User: The target is a bacterial helix-hairpin-helix DNA-binding motif class 1 domain-containing protein.

Target sequence: MPIHNANIAAVFDKIADLLEIEGANPFRVRAYRNAARTIQVLGPSLTTLLDKGQDLTRIPGIGRDLAAKIKEIIDTGQCGALEELHRRVPTALAALLKIPGLGPKRVRALYKDLGINTVAQLRRAVRDGRIRDLPGFGEKTERHILEALEAHAAGSDEAMC

Starting minibinder: PSEDDIATFEGHVALFRQFLRERAERLAAGDEDGDEREYAELEDAEMIRAFRQIVREFLRKLA

Every structure and binding outcome here is predicted, not measured.

The first trial is Q18V+E22D+D35Q. Binder Gln18 hydrogen-bonds to target Asn34, Glu22 forms salt bridges with Arg30 and Arg37, and Asp35 hydrogen-bonds to Gly138 and Thr141. What happens?

Reply: Predicted affinity is much lower. Val18 cannot hydrogen-bond through its side chain, the shorter Asp22 reaches only Arg30, and Gln35 rests on the target's Gly136–Gly138 loop without hydrogen bonds. Any of these losses could be responsible.

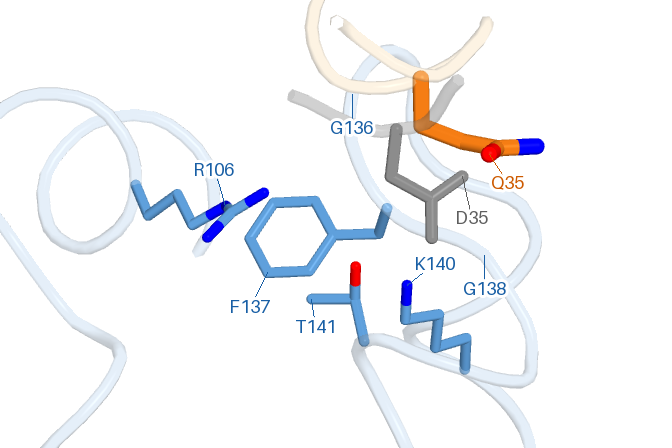
D35Q beside target Gly136, Gly138 and Thr141, with the old side chain gray, the new one orange and target residues blue. Throughout, dashed lines are the polar contacts of just the one model drawn; only those that persist from model to model count as bonds in the text.

User: What about F19V+F51Y? Binder Phe19 lies against target Arg30, and Phe51 against Phe27.

Reply: The pair is far inferior by the score. Both contacts persist, but valine may cover too little of Arg30, or Tyr51's hydroxyl may suit its nonpolar surroundings poorly.

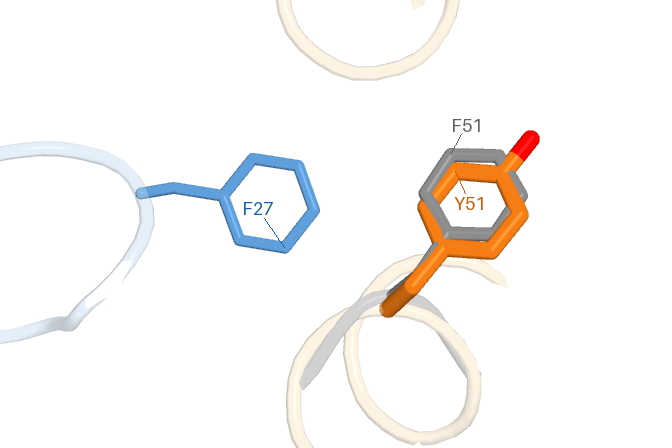
F51Y beside target Phe27.

User: And H12N+E57D? Binder His12 touches target Phe27, while Glu57 has no lasting target contact.

Reply: This version is more likely to bind, by the model, and becomes the working design. Asn12 still meets Phe27, and Asp57 stays off the interface. The contacts do not explain the gain.

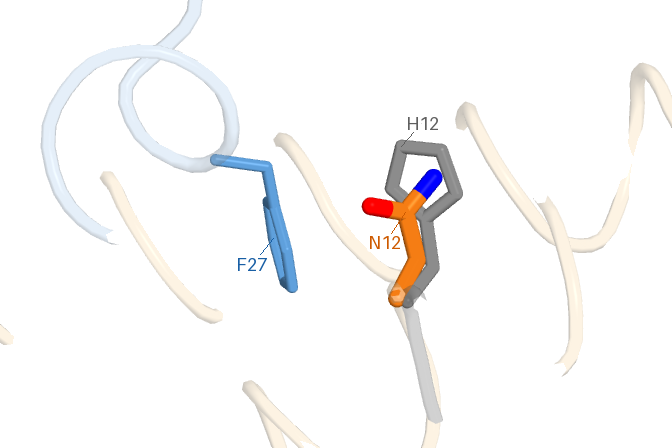
H12N beside target Phe27.

User: Next is E43Q+M47V+A50M. Binder Glu43 touches target Lys105 near the like-charged Glu20, while Met47 and Ala50 sit against Pro26 and Phe27.

Reply: The combination is computed to be strongly unfavorable. Gln43 keeps the Lys105 contact, but Val47 loses Pro26, and Met50 extends to Asn25. Swapping long and short side chains may spoil the fit over this patch.

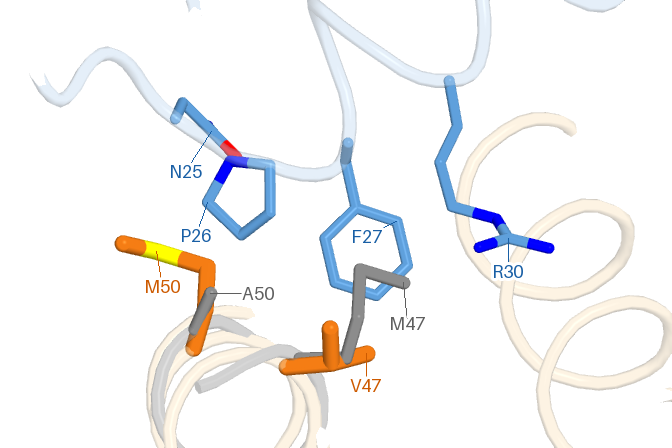
A50M and M47V with target Asn25, Pro26 and Phe27.

User: How does F16L+M47D fare? Both original residues contact target Phe27, and Met47 also touches Pro26.

Reply: Predicted affinity drops sharply. Leu16 still reaches Phe27, while Asp47 leaves it and forms salt bridges with Arg30 and Lys105. Those charge pairs apparently cannot replace nonpolar packing around the target's ring.

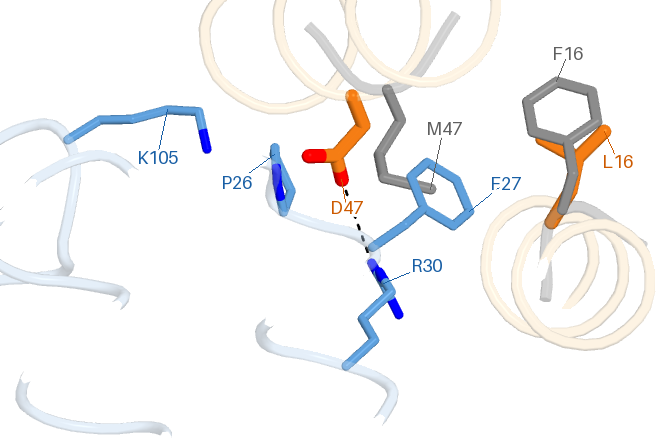
M47D and F16L with target Pro26, Phe27, Arg30 and Lys105.

User: What does L15F do? Binder Leu15 nestles among target Phe27, Arg30, Ala31 and Asn34.

Reply: It makes the design far less likely to bind, by the model. Phe15 keeps only Phe27 and Ala31, and binder Gln18 loses its bond to Asn34. The ring is probably too bulky to sit close to this target helix.

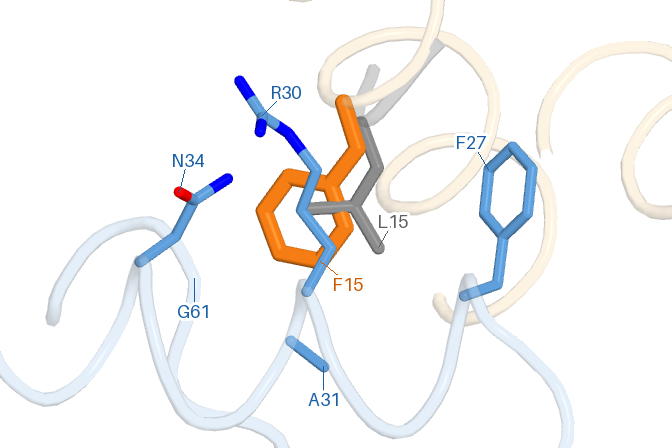
L15F with target Phe27, Arg30, Ala31 and Asn34.

User: Then L15I+D35Q+I54K? Besides Leu15's contacts, binder Asp35 hydrogen-bonds to target Arg106 and Thr141, and Ile54 touches Phe27.

Reply: The result is inferior by the score. Ile15 keeps most of leucine's partners, and Lys54 puts a charge beside Phe27. Gln35 only grazes Lys140 and Thr141, and binder Asp33 loses its salt bridge to Lys140. A looser hold there is one plausible cause.

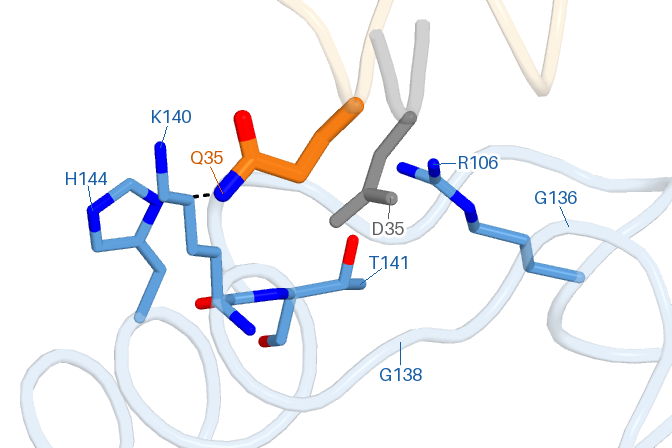
D35Q with target Arg106, Lys140 and Thr141.

User: What of E22K, at the binder glutamate that pairs with target Arg30 and Arg37?

Reply: Predicted affinity is lower. Both salt bridges vanish and Lys22 sits near Arg30, so attraction likely turns into repulsion.

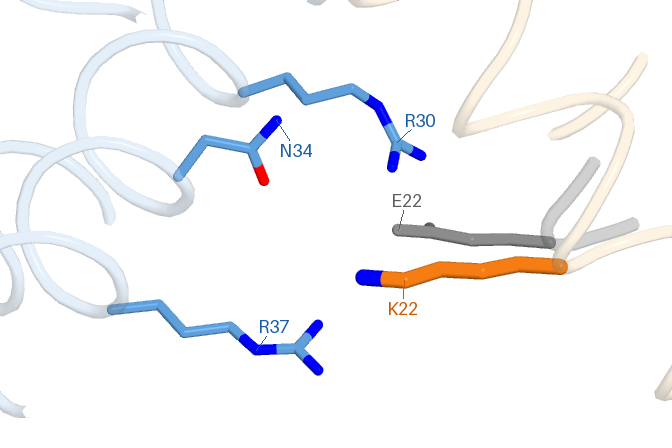
E22K with target Arg30 and Arg37.

User: And Y39L? Binder Tyr39 lies against target Lys105 and Arg106 and hydrogen-bonds to their backbone.

Reply: The change is computed to be favorable and joins the working design. Leu39 gives up those bonds and touches Arg106 and Gly136. Binder Asp35 regains its contact with Gly136, and Glu38 its hydrogen bond there, suggesting that leucine lets the helix settle against that loop.

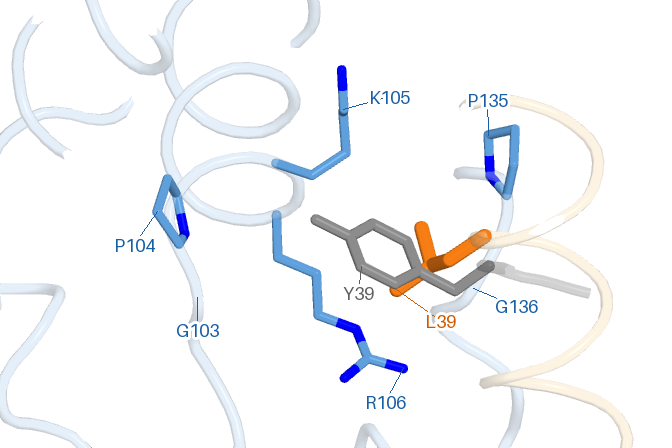
Y39L with target Lys105, Arg106 and Gly136.

User: How about M47Y, where the binder's methionine covers target Pro26 and Phe27?

Reply: Binding is less likely, by the model. Tyr47 keeps both partners and adds Arg30, so lost contacts are not the explanation. A rigid ring may fit less well than flexible methionine.

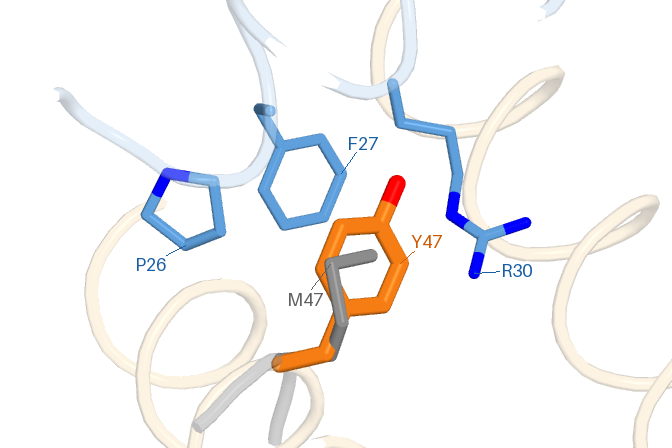
M47Y with target Pro26, Phe27 and Arg30.

User: What follows from E43L? Binder Glu43 touches target Lys105 and is close to Glu20.

Reply: Predicted affinity is about the same, so the working design keeps Glu43. Leu43 still touches Lys105 and removes the like-charge pairing, while binder Glu46 gains a salt bridge to Arg108. Charge seems dispensable at 43 in this design.

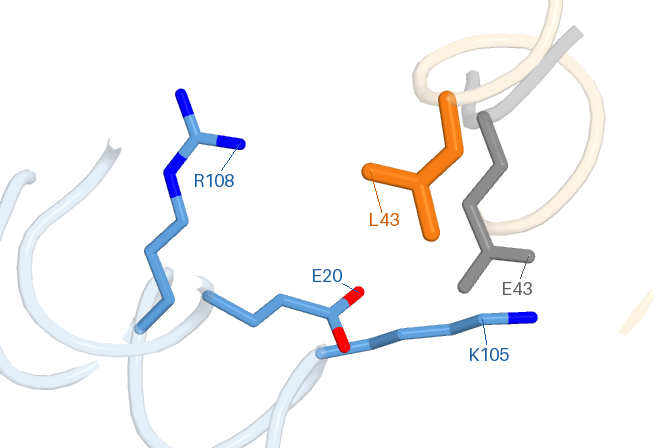
E43L with target Glu20, Lys105 and Arg108.

User: Consider L15Y+F16Y+E22Q. Binder Leu15 and Phe16 both meet target Phe27, and Glu22 pairs with Arg30 and Arg37.

Reply: Together they are far inferior by the score. Tyr16 keeps Phe27, but Tyr15 loses Arg30 and Asn34, and neutral Gln22 forms no salt bridge. Binder Phe19 also leaves Arg30. Crowding at 15 and the lost charge may both contribute.

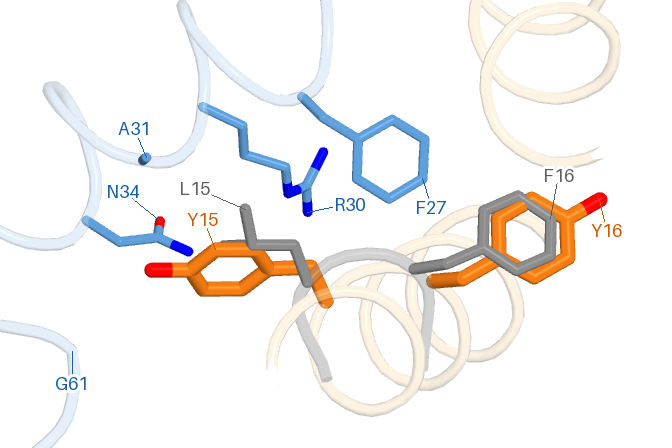
L15Y and F16Y with target Phe27, Arg30 and Ala31.

User: And D35H+L39V? Binder Asp35 hydrogen-bonds to target Gly138 and Thr141, and Leu39 touches Arg106 and Gly136.

Reply: These are computed to be unfavorable. His35 meets the loop without hydrogen bonds, Val39 no longer reaches Arg106, and binder Glu36 loses its salt bridge to that arginine. Both changes may weaken the grip here.

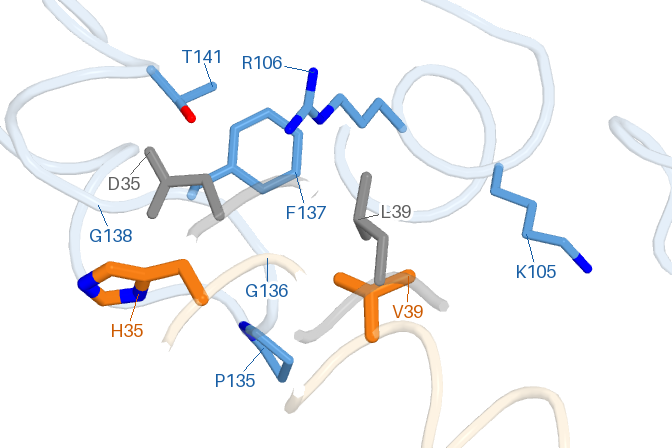
D35H and L39V with target Arg106, Gly136, Gly138 and Thr141.

User: What about L15Y+L39Y? Binder Leu15 contacts target Phe27, Arg30, Ala31 and Asn34, and Leu39 contacts Arg106 and Gly136.

Reply: Predicted affinity falls a long way. Tyr39 trades Gly136 for Lys105, reversing an earlier beneficial change. Tyr15 loses Asn34, while binder Phe19 parts from Arg30 and Glu22 from Arg37. A ring at 15 again seems to disturb its neighbors.

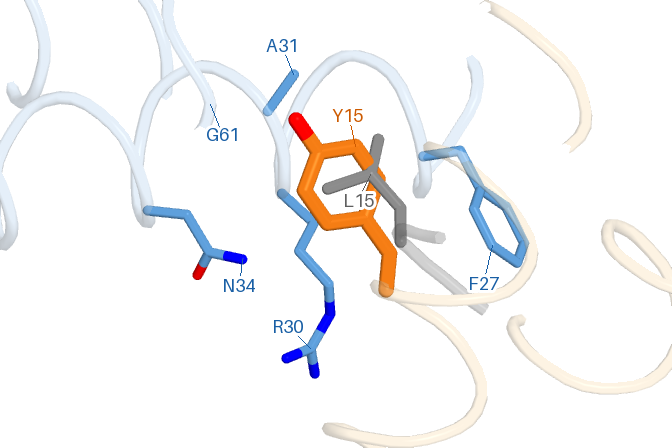
L15Y with target Phe27, Arg30, Ala31 and Asn34.

User: How does L15V+F19Y+L42M do? Leu15 has those same partners, binder Phe19 rests on target Arg30, and Leu42 on Pro135.

Reply: The set is superior by the score and is carried into the working design. Val15 touches Phe27, Arg30 and Ala31, Tyr19 and Met42 keep their partners, and binder Glu43 gains salt bridges to Arg30 and Lys105. Gln18's bond to Asn34 is lost, so it appears dispensable. A smaller residue at 15 may ease the fit, though no change can be credited alone.

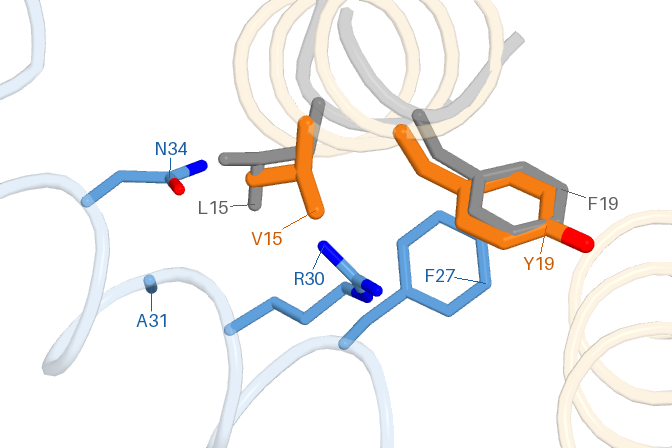
L15V and F19Y with target Phe27, Arg30, Ala31 and Asn34.

User: And E46A? Binder Glu46 now leans on target Pro26.

Reply: By the model, binding is about as likely as before, and the working design stands. Ala46 only brushes Pro26, suggesting that the glutamate's contact adds little.

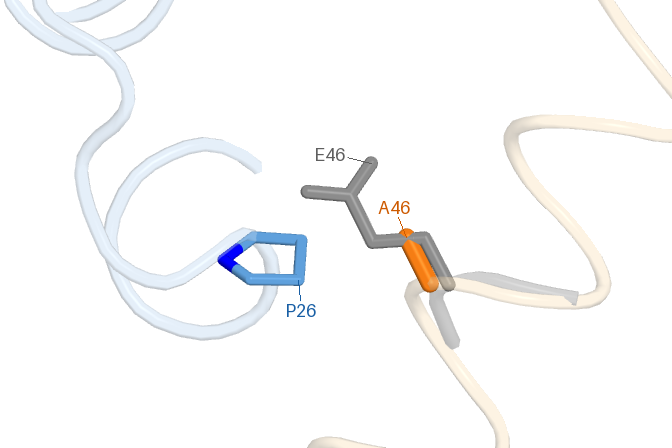
E46A beside target Pro26.

User: What of D4L+D33V+M47F? Binder Asp4 pairs with target Arg64 and Asp33 with Lys140, while Met47 touches Pro26, Phe27 and Arg30.

Reply: The trio is computed to be highly unfavorable. Phe47 keeps methionine's partners, but Leu4 and Val33 have no lasting target contact. The lost salt bridges probably matter, and the ring may too.

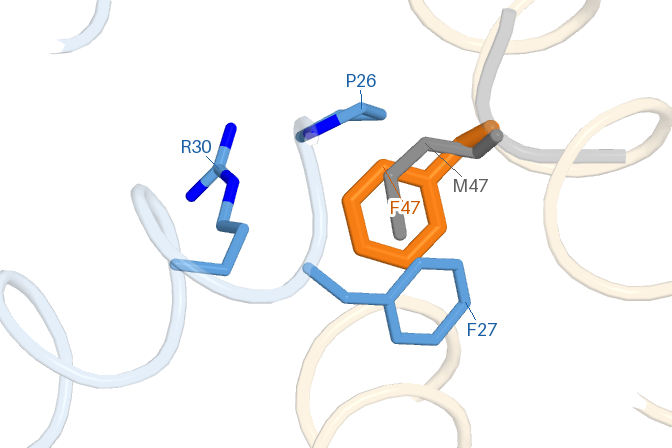
M47F with target Pro26, Phe27 and Arg30.

User: And M42E+M47F? Binder Met42 rests on target Pro135, and Met47 on Pro26, Phe27 and Arg30.

Reply: Predicted affinity is lower. Both positions keep their partners, but Glu42 brings a charge against proline, and the Lys105 salt bridge passes from binder Glu43 to Glu46. The decline is smaller than in the previous trial, hinting that Asp4 or Asp33 is useful.

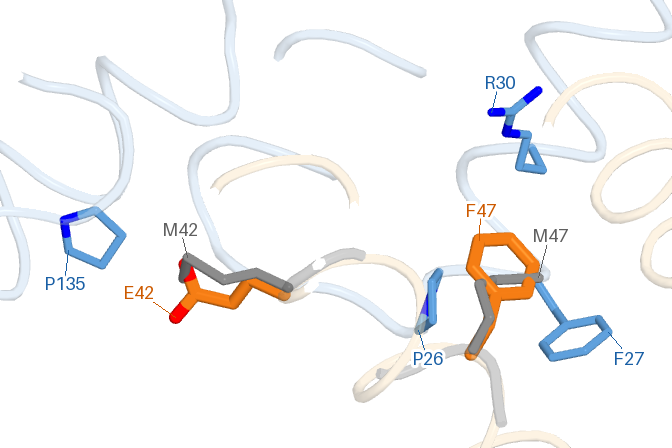
M47F and M42E with target Pro26, Phe27, Arg30 and Pro135.

User: Which design is best overall, and what does this target want?

Reply: The best carries H12N+L15V+F19Y+Y39L+L42M+E57D. It is far superior to the start by the score, with a confidently predicted interface.

Final sequence: PSEDDIATFEGNVAVFRQYLRERAERLAAGDEDGDERELAEMEDAEMIRAFRQIVRDFLRKLA

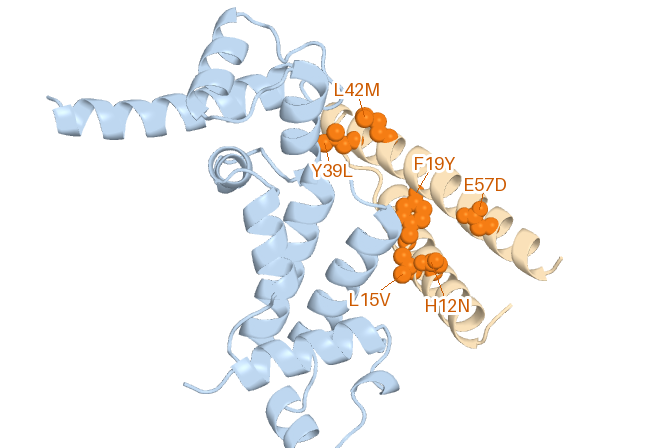
The final complex, with the target pale blue, the binder pale orange and side chains that differ from the start as orange spheres.

The predictions favor a largely nonpolar cradle for target Pro26 and Phe27, built from binder Val15, Phe16, Met47, Ala50, Phe51 and Ile54, with Asn12 alongside. Position 15 suits a compact aliphatic side chain, and 47 does best with methionine. An aromatic residue at 19 covers Arg30.

At the target's Pro135–Thr141 stretch, they favor Asp35 for hydrogen bonds, Leu39 against Gly136, and a nonpolar residue at 42 on Pro135. Around these patches, acidic binder residues meet basic target ones: Glu22 with Arg30 and Arg37, Asp4 with Arg64, Asp33 with Lys140, and Glu36 with Arg106. Positions 43 and 46 appear more tolerant.

They disfavor rings at 15 or 47, lysine at 22 and tyrosine at 39. Replacing Asp35 or putting charge into the cradle also looks costly, though that evidence comes only from combined changes.